The target is a DUF192 domain-containing protein from Pseudomonadota.

Target sequence: MNHSDFKIGCEFTTLVGRWRCTDIGTRTIVAIRIDLVETRTIVDGHPVRRYLTQDEAELEGWFNGPPYVLAKVVFDEDGILECEPVRSGD

Starting nanobody, numbered sequentially along the chain: EVQLQASGGGLVQPGGSLRLSCAASGISLSIVNMSWYRQAPGKQREVVATISSDGSTYYQDSVEGRFTISRDMAKNTVYLQMNSLKPEDTAVYFCNALEPGYIPIAYWGQGTQVTVSS

All structures and binding changes here come from a computational model assessing predicted interfaces, not from measurement.

## Variant 1: position 100

If we change the binder's proline 100 to leucine, we see much looser predicted binding. Pro100, in CDR3, rests against target Val69, and with leucine the complex cannot be placed reliably. The rigid proline may help shape the loop, and we keep it.

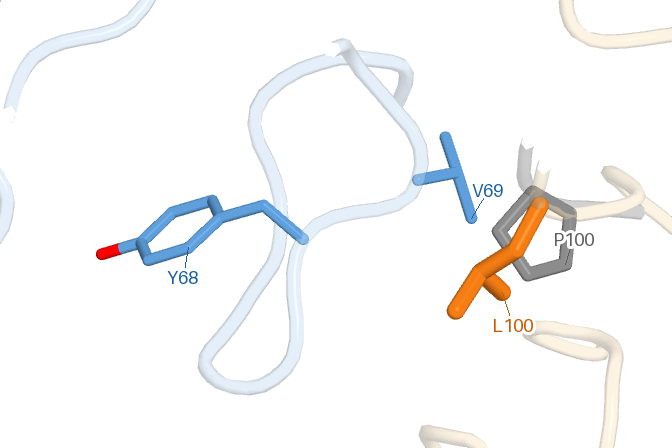
Proline 100 to leucine, with the old side chain gray, the new one orange, and target Tyr68 and Val69 blue. Here and below, any dashes link polar atoms that lie close in one sampled model; the description keeps to bonds found in a majority of the models.

## Variant 2: position 103

Changing isoleucine 103 to glutamine yields a binder predicted to grip less firmly than the current lead. Ile103, in CDR3, lies across target Glu38, Thr39 and Arg40. Glutamine hydrogen-bonds to Glu38 but gives up the other two, and the polar bond apparently does not repay the lost packing. Isoleucine stays.

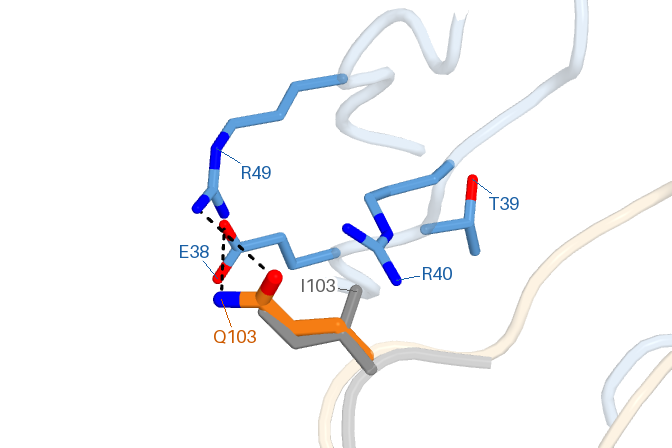
Isoleucine 103 to glutamine, beside target Glu38, Thr39 and Arg40.

## Variant 3: positions 58, 98 and 106

A triple edit, tyrosine 58 to threonine, leucine 98 to tryptophan and alanine 106 to histidine, greatly weakens predicted binding. In the current lead, Tyr58 of CDR2 covers target Asn64 and Gly65, while Leu98 and Ala106 of CDR3 both meet target Trp62. Larger rings could crowd Trp62, but without a trustworthy pose we cannot assign blame. None is kept.

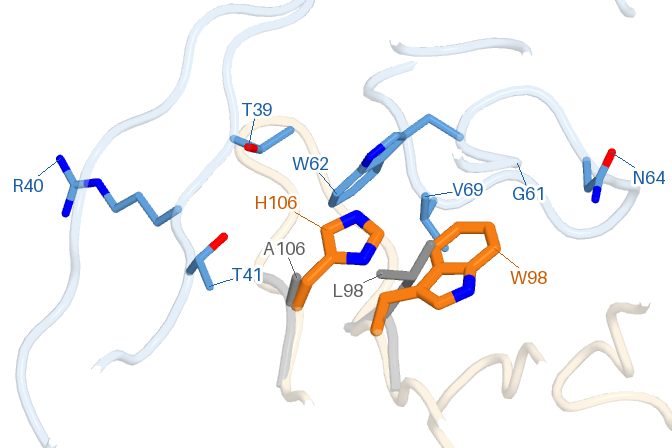
Alanine 106 to histidine and leucine 98 to tryptophan, laid onto the earlier pose near target Thr41, Trp62 and Val69.

## Variant 4: positions 54, 58 and 107

Against the current lead, the variant with aspartate 54 to phenylalanine, tyrosine 58 to glutamate and tyrosine 107 to tryptophan loses heavily on predicted affinity. Binder Asp54 and Tyr58 line the target loop from Asn64 to Pro67, and binder Tyr107 meets target Ile42. No dependable pose emerges to show which edit hurts, and all are dropped.

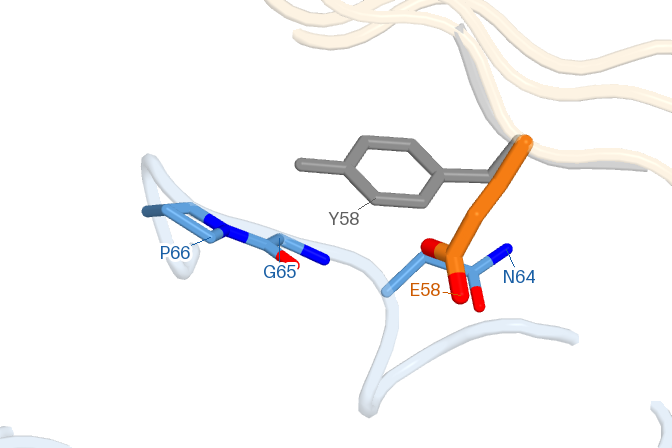
Tyrosine 58 to glutamate, laid onto the earlier pose beside target Asn64, Gly65 and Pro66.

## Variant 5: position 58

If we change tyrosine 58 to phenylalanine, predicted binding holds about steady. The ring still covers target Asn64 and Gly65, but the hydrogen bonds to the backbone of Gly65 and Pro66 disappear. That suggests the ring matters more than its hydroxyl. With nothing gained, the current lead stands.

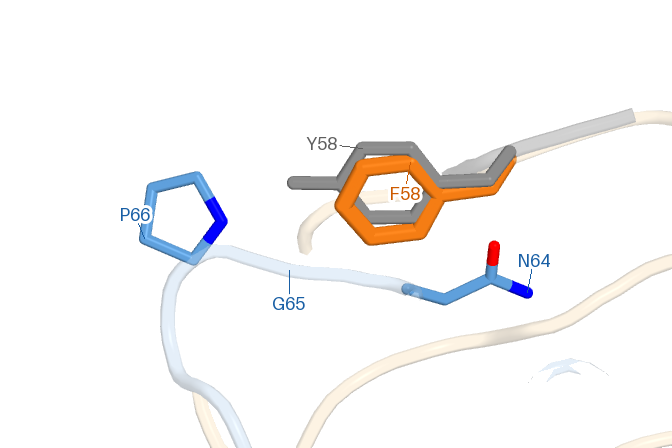
Tyrosine 58 to phenylalanine, beside target Asn64, Gly65 and Pro66.

## Variant 6: position 52

Changing serine 52 to asparagine yields a binder expected to hold less firmly. Ser52, in CDR2, only grazes the target loop. Asparagine bonds to the backbone of target Pro66 and leans on Pro67, but binder Tyr58 loses target Gly65, and binder Thr50 its packing against target Asn64. The local gain seems to unsettle the neighbours, so serine stays.

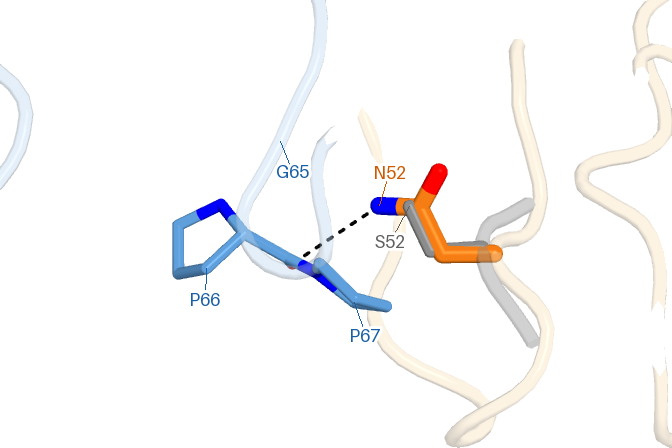
Serine 52 to asparagine, near target Gly65, Pro66 and Pro67.

## Variant 7: position 52 again

An aromatic edit, serine 52 to tryptophan, sharply weakens modelled binding. Tryptophan meets target Pro67 and bonds to its backbone, while binder Asn33 loses its own bond there and framework Val47 loses its backbone bond to target Leu59. The bulk probably shifts how the nanobody sits, and we discard it.

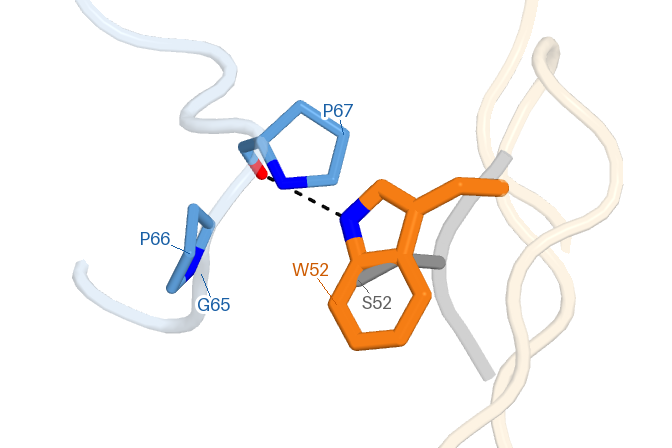
Serine 52 to tryptophan, near target Gly65, Pro66 and Pro67.

## Variant 8: position 106

Against the current lead, the alanine 106 to glutamate variant wins on predicted affinity. Alanine already pairs its backbone with the target strand at Arg40 and Ile42 and touches target Trp62. Glutamate keeps all that, adding hydrogen bonds to target Thr39 and Thr41 and a salt bridge to target Arg50.

Hydroxyls and an arginine are natural partners for a carboxylate. They appear to outweigh both the nearby negative charge of target Glu60 and the hydrogen bonds lost by binder Asn33 and Thr50. Glu106 is carried forward.

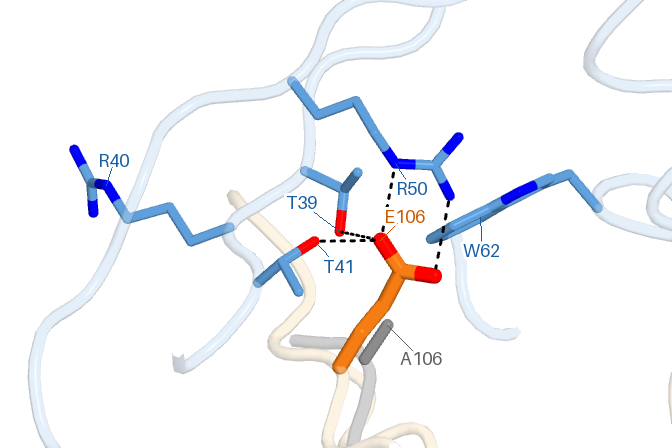
Alanine 106 to glutamate, among target Thr39, Thr41, Arg50 and Trp62.

## Variant 9: position 103

If we change isoleucine 103 to tyrosine, we see far looser predicted binding. The contacts with target Glu38, Thr39 and Arg40 vanish, and the tyrosine merely brushes target Ile42. In this background the ring apparently fails to settle where isoleucine sits, and the edit is set aside.

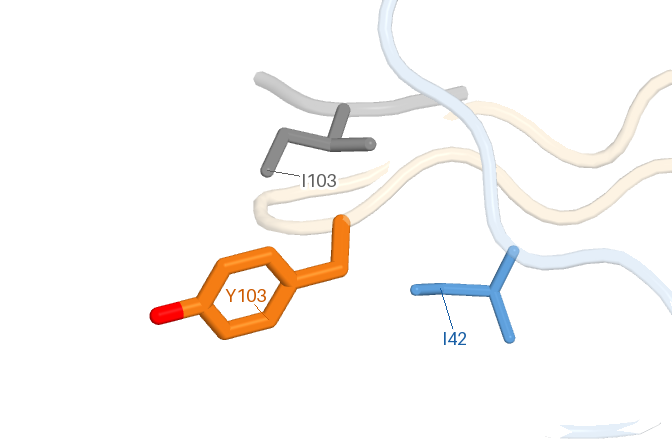
Isoleucine 103 to tyrosine near target Ile42, with the old binder laid onto the new pose.

## Variant 10: positions 56, 98 and 104

Combining serine 56 to aspartate, leucine 98 to threonine and proline 104 to valine yields a much weaker predicted grip. Position 56 stays at the rim of the interface. Thr98 keeps target Trp62 but loses Val69, and Val104 lacks proline's backbone bond to target Thr39. A polar threonine may suit this greasy patch poorly, though its effect is not isolated. The current lead is unchanged.

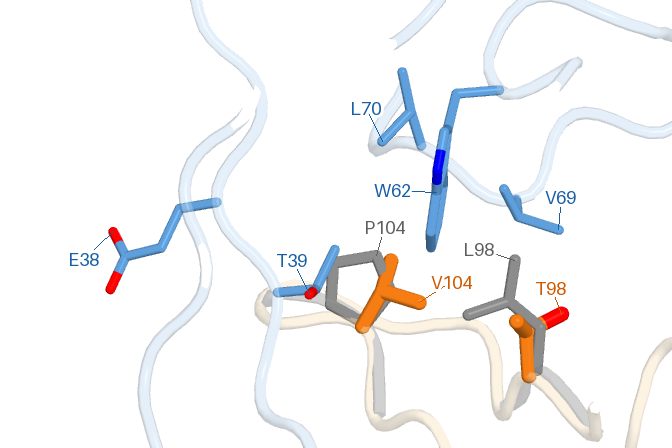
Proline 104 to valine and leucine 98 to threonine, near target Thr39, Trp62 and Val69.

## Variant 11: position 98

A CDR3 edit, leucine 98 to valine, strengthens predicted binding. Valine touches target Trp62 and Val69 just as leucine does, so the differences lie nearby. Binder Gly101 gains a backbone bond with target Val69, binder Pro104 trades its bond to target Thr39 for contact with Leu70, and binder Glu106 settles against Thr39. The shorter, still hydrophobic side chain plausibly lets the loop sit closer. Val98 joins the current lead.

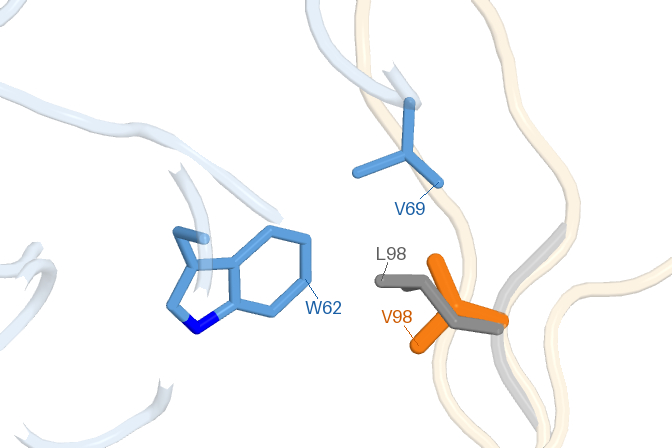
Leucine 98 to valine, beside target Trp62 and Val69.

## Variant 12: positions 100, 104 and 105

Against the current lead, the variant with proline 100 to valine, proline 104 to methionine and isoleucine 105 to tryptophan loses badly on predicted affinity. Met104 and Trp105 reach more of the target, yet Val100 slips from target Val69 and binder Gly101 loses its backbone bond there. Removing both prolines may cost more in loop order than the added surface returns. We keep none.

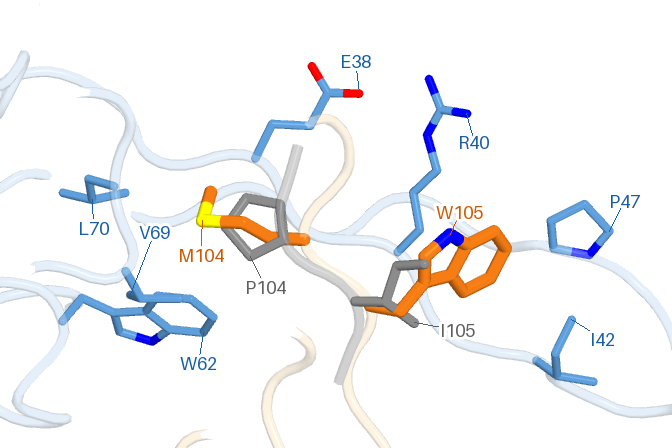
Proline 104 to methionine and isoleucine 105 to tryptophan, near target Arg40, Ile42, Pro47 and Trp62.

## Variant 13: positions 58, 102 and 104

If we introduce tyrosine 58 to methionine, tyrosine 102 to alanine and proline 104 to methionine, computed binding is much looser. Met58 cannot make tyrosine's hydrogen bonds, and Ala102 gives up a faint contact with target Ala71. Met104 reaches target Val69, but binder Gly101 again loses its bond and binder Ile103 leaves target Glu38 and Thr39. The recurrence hints that Pro104 organizes the loop, without proving it. All three are dropped.

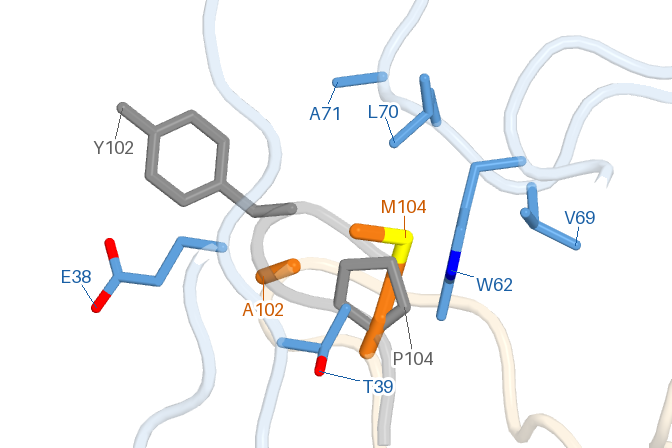
Proline 104 to methionine and tyrosine 102 to alanine, near target Trp62, Val69, Leu70 and Ala71.

## Variant 14: positions 33, 104 and 106

Together, asparagine 33 to threonine, proline 104 to arginine and glutamate 106 to valine yield a binder predicted to grip far less firmly. Thr33, in CDR1, still touches target Val69, and Arg104 adds a bond to the backbone of target Glu38. Val106 retains the backbone pairing but forfeits the polar links to target Thr39, Thr41 and Arg50, which is probably part of the cost. The current lead stands.

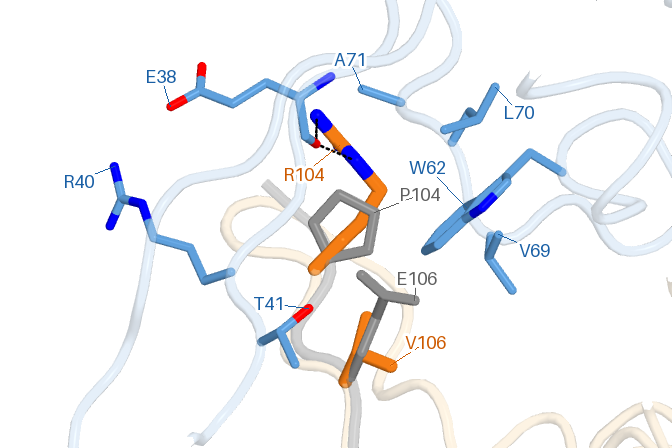
Glutamate 106 to valine and proline 104 to arginine, near target Glu38, Arg40, Thr41 and Trp62.

## Variant 15: positions 56, 58 and 103

A triple edit, serine 56 to isoleucine, tyrosine 58 to tryptophan and isoleucine 103 to tyrosine, strengthens predicted binding. Ile56 only skims target Pro66 and Pro67. Trp58 covers target Asn64 and Gly65 without tyrosine's hydrogen bonds, in keeping with the phenylalanine result. Tyr103, so costly alone in variant 9, now lies against target Glu38 and Arg40, perhaps accommodated by Val98 or the CDR2 edits.

The contacts do not clearly explain the gain, and no single edit can claim it. All three are carried forward.

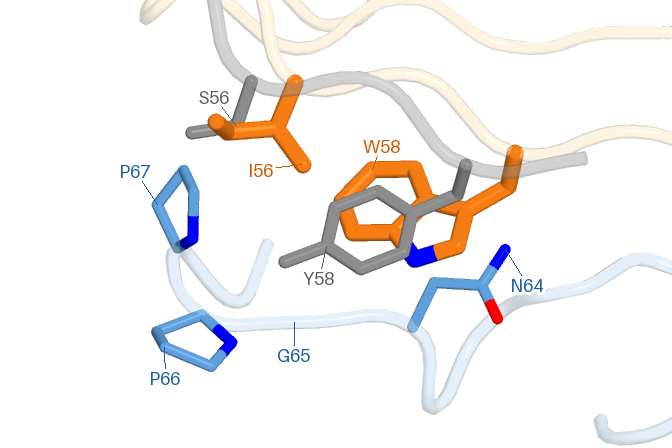
Tyrosine 58 to tryptophan and serine 56 to isoleucine, along target Asn64 to Pro67.

## Variant 16: positions 52, 56 and 102

Against the current lead, the variant with serine 52 to methionine, isoleucine 56 to leucine and tyrosine 102 to phenylalanine falls far behind on predicted affinity. Met52 keeps contact with target Pro67, Leu56 stays peripheral, and Phe102 settles on target Ala71, while binder Trp58 loses target Gly65. These small shifts hardly explain the drop, though it fits the earlier trouble with enlarging Ser52. None is retained.

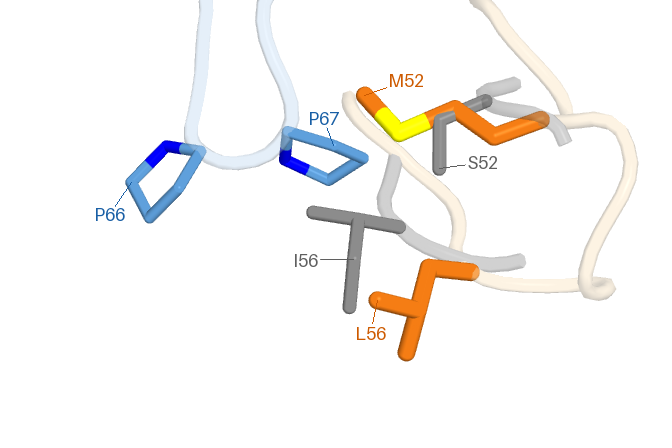
Serine 52 to methionine and isoleucine 56 to leucine, beside target Pro66 and Pro67.

## Variant 17: positions 101, 102 and 103

If we introduce glycine 101 to tyrosine, tyrosine 102 to asparagine and tyrosine 103 to glycine, predicted binding loosens greatly. Tyr101 keeps the backbone bond to target Val69 and adds a bond to Tyr68, while Asn102 remains marginal. Gly103 has no side chain to lay against target Glu38 and Arg40, and moving the glycine may also alter the turn. We keep the current lead.

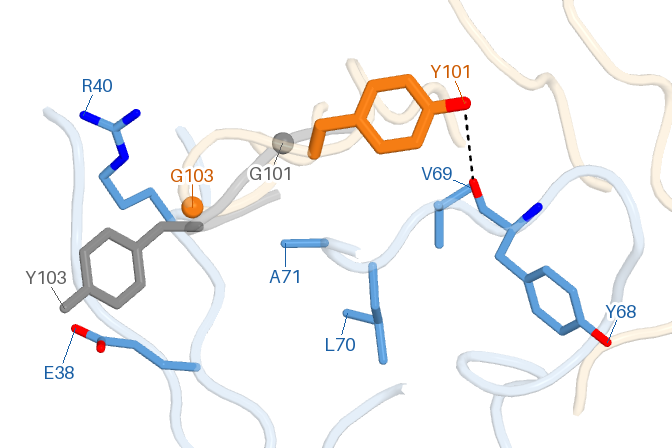
Glycine 101 to tyrosine and tyrosine 103 to glycine, near target Glu38, Arg40, Tyr68 and Val69.

## Variant 18: positions 54, 56 and 100

Combining aspartate 54 to arginine, isoleucine 56 to tryptophan and proline 100 to valine yields a far weaker expected grip. Binder Asp54 and Pro100 normally meet target Pro67 and Val69 respectively, but this variant finds no convincing placement. That echoes variant 1, although the bulky CDR2 edits could also be responsible. All are discarded.

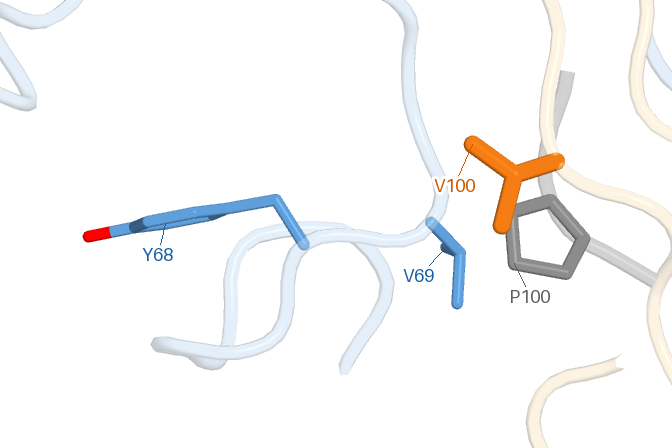
Proline 100 to valine, beside target Tyr68 and Val69.

## Variant 19: positions 58, 102 and 106

A set spanning CDR2 and CDR3, tryptophan 58 to tyrosine, tyrosine 102 to aspartate and glutamate 106 to alanine, greatly weakens predicted binding. Tyr58 recovers its bonds to target Gly65 and Pro66, and Asp102 scarcely reaches target Ala71. Ala106 is left with only backbone pairing, so losing the glutamate's network is a likely contributor. These edits are not adopted.

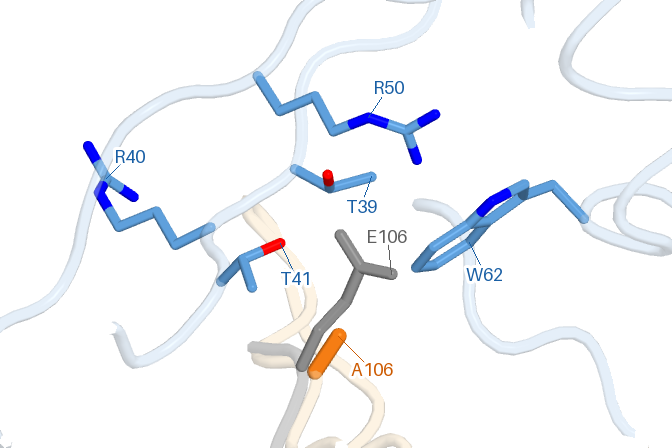
Glutamate 106 to alanine, among target Thr39, Thr41, Arg50 and Trp62.

## What this target wants

The best design is variant 15, predicted to bind far better than the start. It carries serine 56 to isoleucine, tyrosine 58 to tryptophan, leucine 98 to valine, isoleucine 103 to tyrosine and alanine 106 to glutamate.

Final sequence: EVQLQASGGGLVQPGGSLRLSCAASGISLSIVNMSWYRQAPGKQREVVATISSDGITWYQDSVEGRFTISRDMAKNTVYLQMNSLKPEDTAVYFCNAVEPGYYPIEYWGQGTQVTVSS

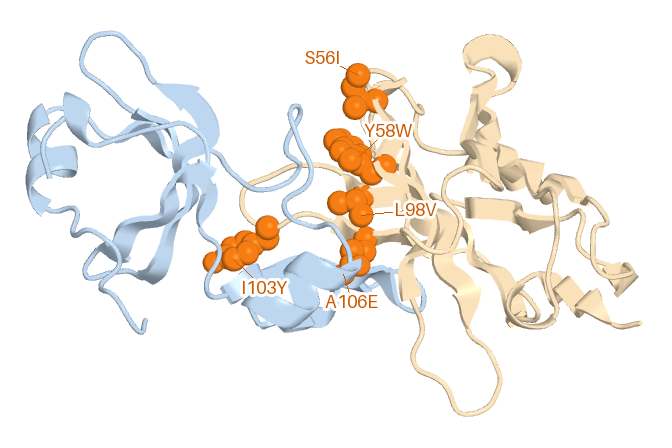
The whole final complex, with the target pale blue, the binder pale orange and the side chains that differ from the start as orange spheres.

The predictions favor a CDR3 whose backbone pairs with target Arg40 and Ile42 through positions 104 and 106, and with target Val69 through position 101. The clearest side-chain preferences are glutamate at 106, facing target Thr39, Thr41 and Arg50, and a compact hydrophobic valine at 98, against target Trp62 and Val69. They also favor proline at 100 and, on evidence from combined edits only, at 104. Position 103 does best with a side chain that lies along target Glu38 and Arg40, isoleucine or tyrosine depending on the background.

In CDR2, the predictions favor an aromatic ring at 58 over target Asn64 and Gly65, and a small serine at 52. They argue against enlarging 52, replacing the CDR3 prolines, removing the carboxylate at 106, or buying a lone hydrogen bond at the expense of existing packing.